Reading a minibinder's interface with LptE

The binder covers a stretch of β-strands and an adjoining helix on LptE, the LPS-assembly lipoprotein from Piscirickettsiaceae. This surface mixes nonpolar side chains, charged groups and exposed backbone, and the 63-residue binder lays two helices against it. All structures and binding effects here come from computation, not experiment.

Target: MASVYGKNRQAWAFWHWLAVIGLALSLTACGFHLKGTGPNAVAGFESIKFESTGGVRPDILRALKMQLTSTDVKIVDNAAQAEVILRFSPTQYTTSRTSISGQGDAASELIKMAQPIHVQEVATEKDILDTSVQAFRDRRIDNSAALASNRELMSIQQQMAADIASQIIDRINRARAEPAK

Starting binder: SDEYLEHKIKVIRIVIKQAIEDIRDALRKAKRNGGGEEDIKKAIREIRDIIRQTIKNIERILQ

Substitutions are always in the binder, and each design is compared with its parent, the best design so far.

1. Q: Might the R45->L, E46->Q, E59->Q design be expected to bind more poorly? A: Yes, much poorer binding is expected. On helix 2, position 45 still only grazes target E178, Q46 gains a hydrogen bond to target D130's backbone, and position 59 stays out of contact. Binder N57 loses its backbone hydrogen bond with target F136. No single substitution can be blamed.

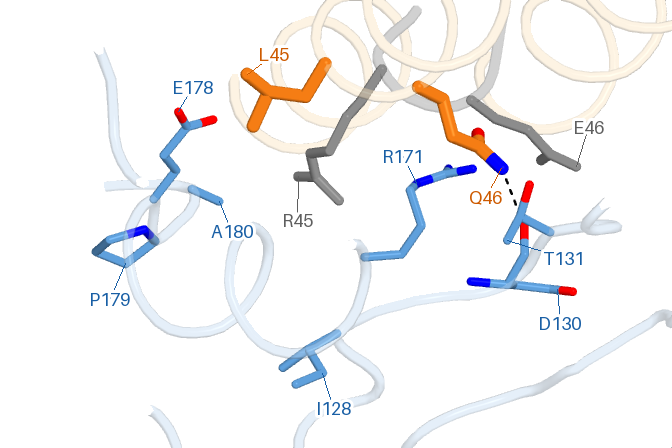
E46->Q and R45->L near target D130, R171 and E178, with old side chains gray, new ones orange and target residues blue. Dashes in these pictures mark polar contacts in a single prediction; the description keeps to bonds found in a majority of the models.

2. Q: Is the V11->L design a stronger binder than the parent? A: No, it is predicted to be far weaker. V11, on helix 1, nestles against target T98, L110 and D138, whereas the variant cannot be placed reliably. The longer leucine may fit poorly in this particular parent.

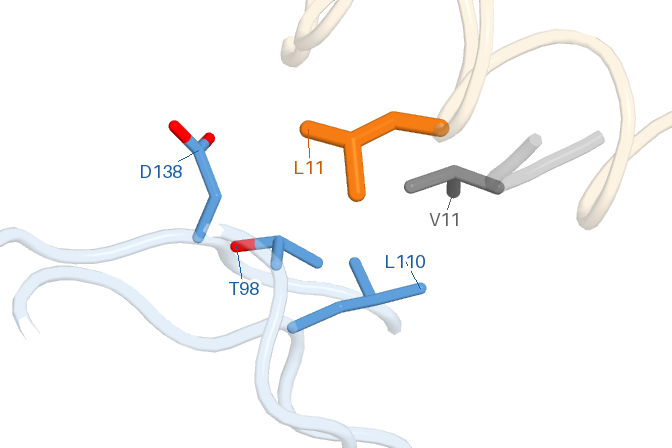
V11->L with target T98, L110 and D138.

3. Q: Are H7->Y, V11->I and Q18->N together harmful or helpful? A: Very harmful, the model suggests. All alter helix 1's contact face, where H7 hydrogen-bonds to target D138, V11 touches target L110, and Q18 hydrogen-bonds to target K112. No dependable binding arrangement emerges, and the individual effects cannot be separated.

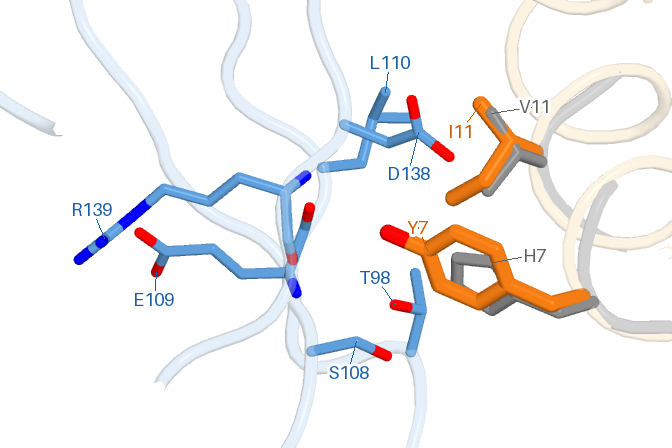
H7->Y and V11->I near target T98, L110 and D138, with the variant laid onto the parent's pose.

4. Q: Does R13->I strengthen the binder's hold? A: No, predicted binding gets weaker. Neither side chain at this helix 1 position keeps in touch with the target, so the contacts do not explain the loss.

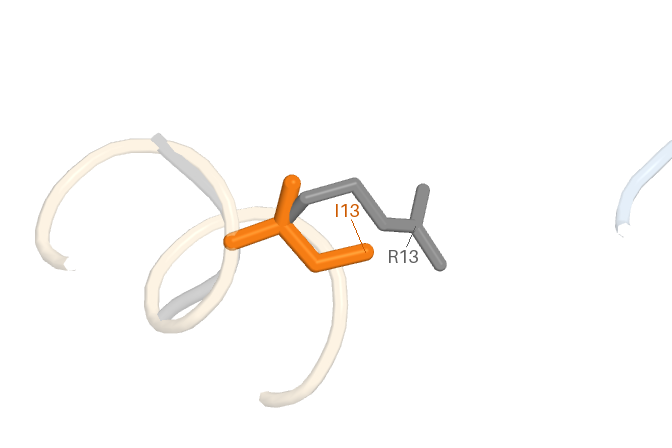
R13->I, with the parent laid onto the new pose and no target residue near enough to draw.

5. Q: Where does K8->E belong: stronger binder, weaker binder, or no change? A: A much weaker binder, by prediction. K8, on helix 1, forms a salt bridge with target D138, while E8 makes no lasting contact. That aspartate also loses contact with binder V11, though it gains some with binder H7. Replacing an attractive charge with a repulsive one is the likely cause.

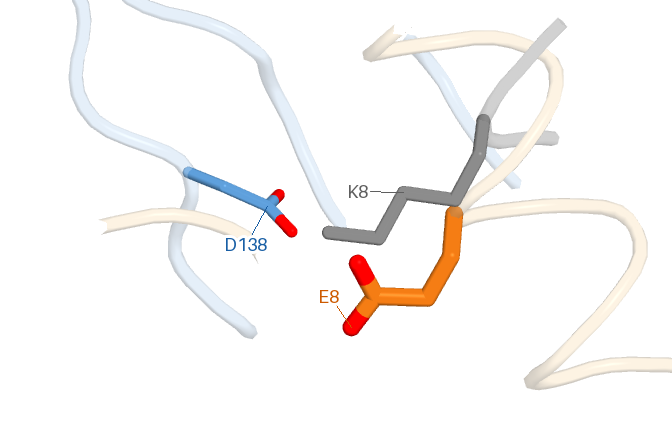
K8->E with target D138.

6. Q: Might the D22->N, K41->R, R60->K design be expected to bind more poorly? A: No; it should bind better, and it becomes the parent. N22, on helix 1, preserves the hydrogen bond to target Q134. On helix 2, R41 just reaches target K181, and K60, like the arginine, pairs with target D163 while lying near the positive target R137. Binder E46 gains a salt bridge to target R171, and binder H7 settles against target D138. The credit cannot be divided.

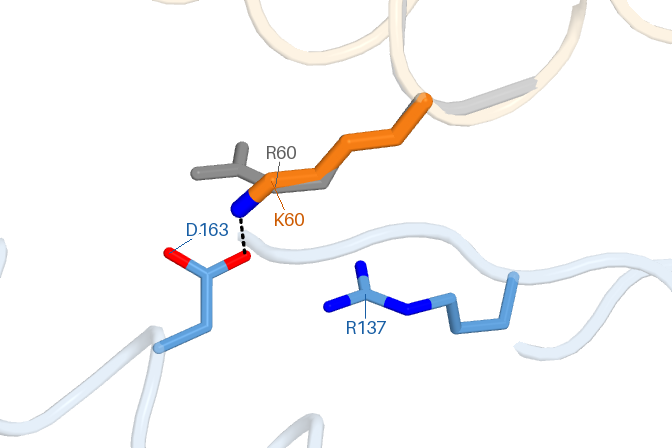
R60->K with target R137 and D163, the parent laid onto the new pose.

7. Q: Is the I61->L design a stronger binder than the parent? A: Yes, it is predicted to be stronger, and L61 is carried forward. Near the end of helix 2, isoleucine only brushes target D138, but leucine rests against target L110, F136, R137 and D138. Branching farther from the backbone probably lets it reach this patch.

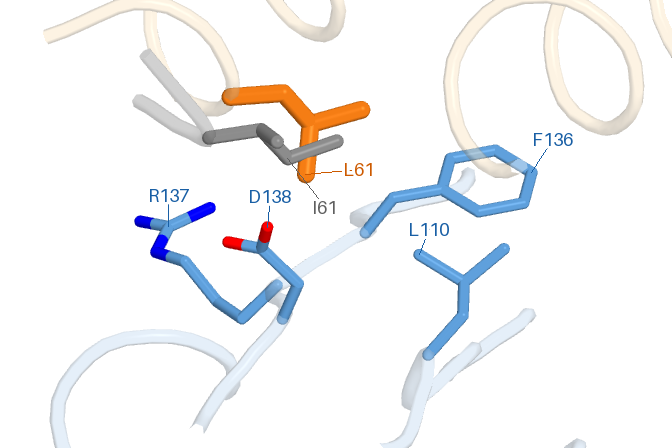
I61->L with target L110, F136, R137 and D138.

8. Q: Is R13->I harmful or helpful in this parent? A: Neither, apparently: modelled binding is about the same, and R13 stays. Again neither side chain engages the target. The earlier penalty may depend on the surrounding sequence.

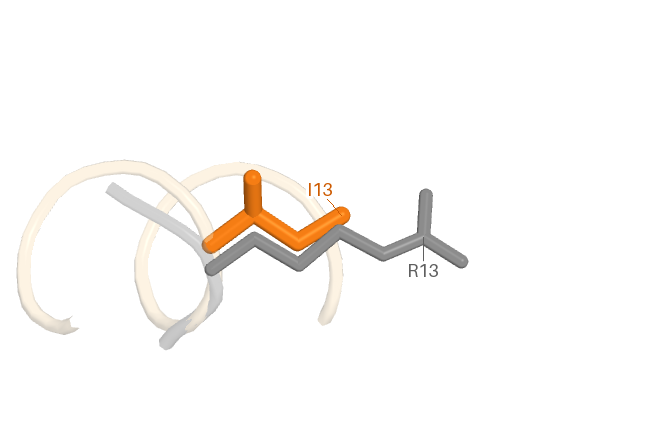
R13->I, with no target residue near enough to draw.

9. Q: Does V15->S strengthen the binder's hold? A: No, computed binding gets far weaker. V15, on helix 1, lies against target F136, and with serine no trustworthy complex is found. A small polar side chain is probably a poor cover for that aromatic ring.

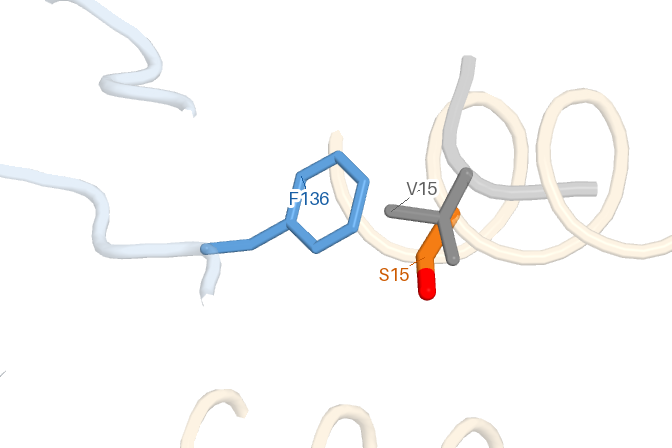
V15->S with target F136.

10. Q: Which bin suits K56->Q: stronger binder, weaker binder, or no change? A: Essentially no change is predicted, and K56 stays. On helix 2, lysine skims target F32, T37 and D170, while glutamine skims target Q167. Binder E46 loses its salt bridge to target R171 at little apparent cost.

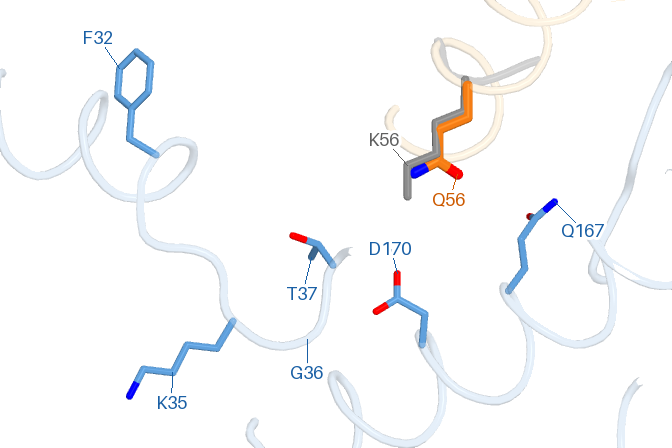
K56->Q with target F32, T37, Q167 and D170.

11. Q: Might the E46->W, Q53->N, I55->D design be expected to bind more poorly? A: Yes, poorer binding is expected. On helix 2, W46 trades polar links to target T131 and R171 for a hydrogen bond to target I128's backbone and contact with target L129 and D130. The shorter N53 bonds to target Q167 instead of target Q134's backbone, and position 55 remains uninvolved. The binder also shifts, so the cause is unresolved.

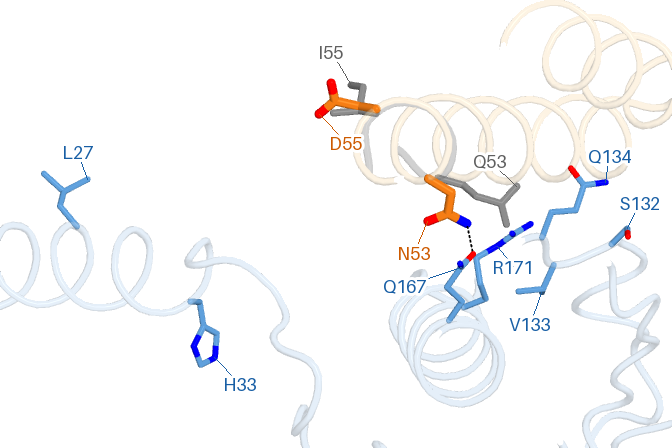
Q53->N and I55->D near target Q134, Q167 and R171.

12. Q: Is the K60->Y design a stronger binder than the parent? A: Yes, stronger in the model, and Y60 is kept. Both side chains lean on target R137, but tyrosine plausibly removes repulsion while offering a ring, which suits arginine. Binder K42 and R45 gain hydrogen bonds to the backbone of target D127 and I128, respectively. The gain comes despite lost salt bridges from binder K29 to target D130 and from binder E46 and D49 to target R171.

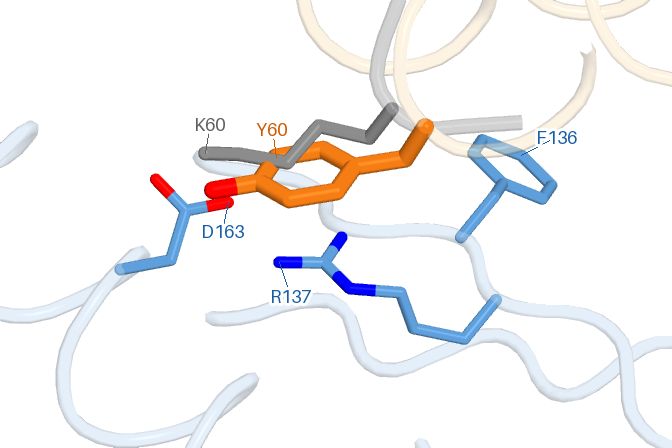
K60->Y with target F136, R137 and D163.

13. Q: Are V11->L, N22->D and L27->I together harmful or helpful? A: Neither, by prediction, so the parent stands. On helix 1, L11 retains contact with target T98 and L110 and adds target D138, D22 still bonds to target Q134, and position 27 stays clear. Binder H7 loses its hydrogen bonds to target T98, S108 and D138. Leucine can thus be accommodated at 11, perhaps because of the changed parent or the accompanying substitutions.

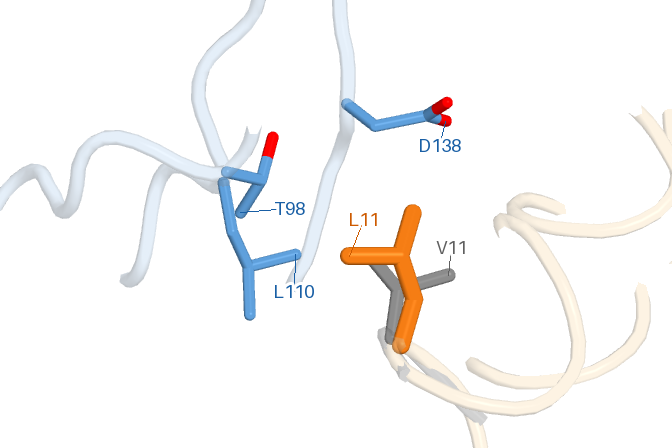
V11->L with target T98, L110 and D138.

14. Q: Does L61->R strengthen the binder's hold? A: No, predicted binding gets much weaker. Arginine gains a salt bridge with target D138 and a hydrogen bond to target F136's backbone, but puts positive charge beside target R137. The binder shifts, and its R45 and Q53 lose their bonds to the target backbone. Repulsion and poorer fit may outweigh the new polar contacts.

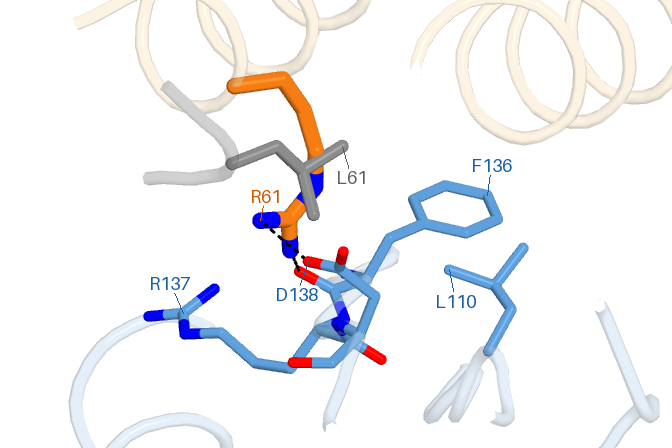
L61->R with target L110, F136, R137 and D138.

15. Q: Sort R24->K into a bin: stronger binder, weaker binder, or no change? A: Little change is expected, and R24 stays. This helix 1 substitution preserves charge, and neither side chain holds a target contact. A new contact between binder I51 and target L27 brings no evident benefit.

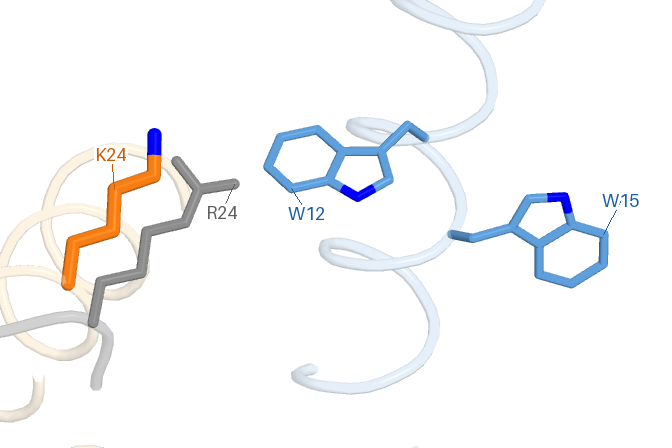
R24->K with target W12 and W15.

16. Q: Might the H7->S, R24->E, L61->I design be expected to bind more poorly? A: Yes, far poorer binding is expected. H7 hydrogen-bonds to target T98, S108 and D138, whereas the small serine only grazes the first two. E24 makes no steady contact, and I61 withdraws from target R137 and scarcely reaches target D138. Binder K42 and R45 lose their bonds to the target backbone, although salt bridges to target R171 return. Design 7 suggests isoleucine contributes to the loss; serine's share is not isolated.

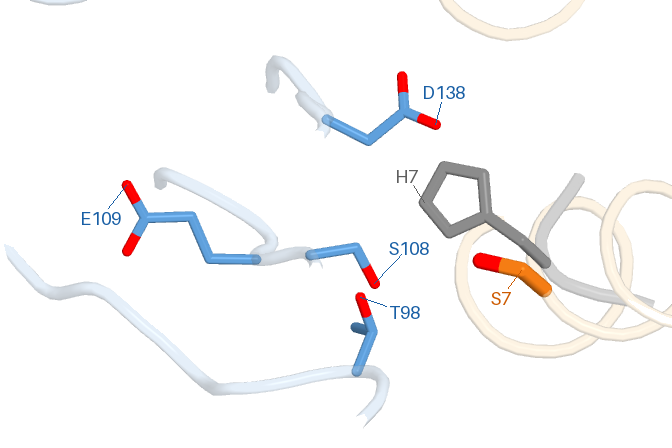
H7->S with target T98, S108, E109 and D138.

The best overall is design 12, which carries D22->N, K41->R, R60->Y and I61->L and is predicted to bind far better than the start.

Final binder: SDEYLEHKIKVIRIVIKQAIENIRDALRKAKRNGGGEEDIRKAIREIRDIIRQTIKNIEYLLQ

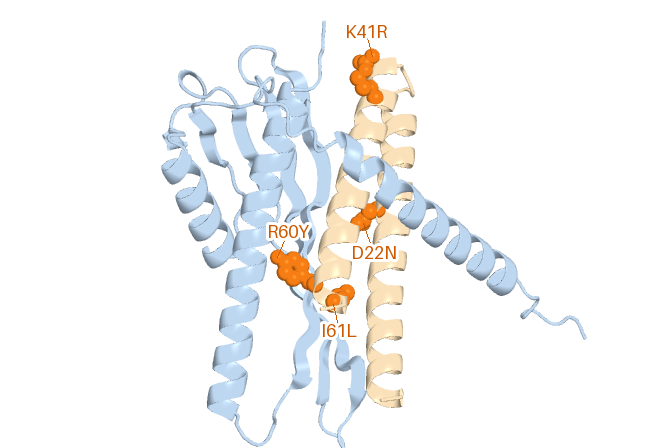
The final complex, with the target pale blue, the binder pale orange and side chains that differ from the start as orange spheres.

The predictions favor nonpolar cover for target L110 and F136, supplied by binder V11, I14 and V15, with valine the safer choice at 11. They favor a positive side chain at binder position 8 for target D138, and uncharged ones beside target R137: tyrosine at 60 and leucine at 61. Binder H7, Q18, Q53 and N57 supply hydrogen bonds, the last two to the target's strand backbone, though none is tested alone. The predictions argue against glutamate at 8, serine at 15, and arginine or isoleucine at 61. Extra salt bridges do not ensure better predicted binding, especially when the binder shifts or loses its backbone hydrogen bonds to the target.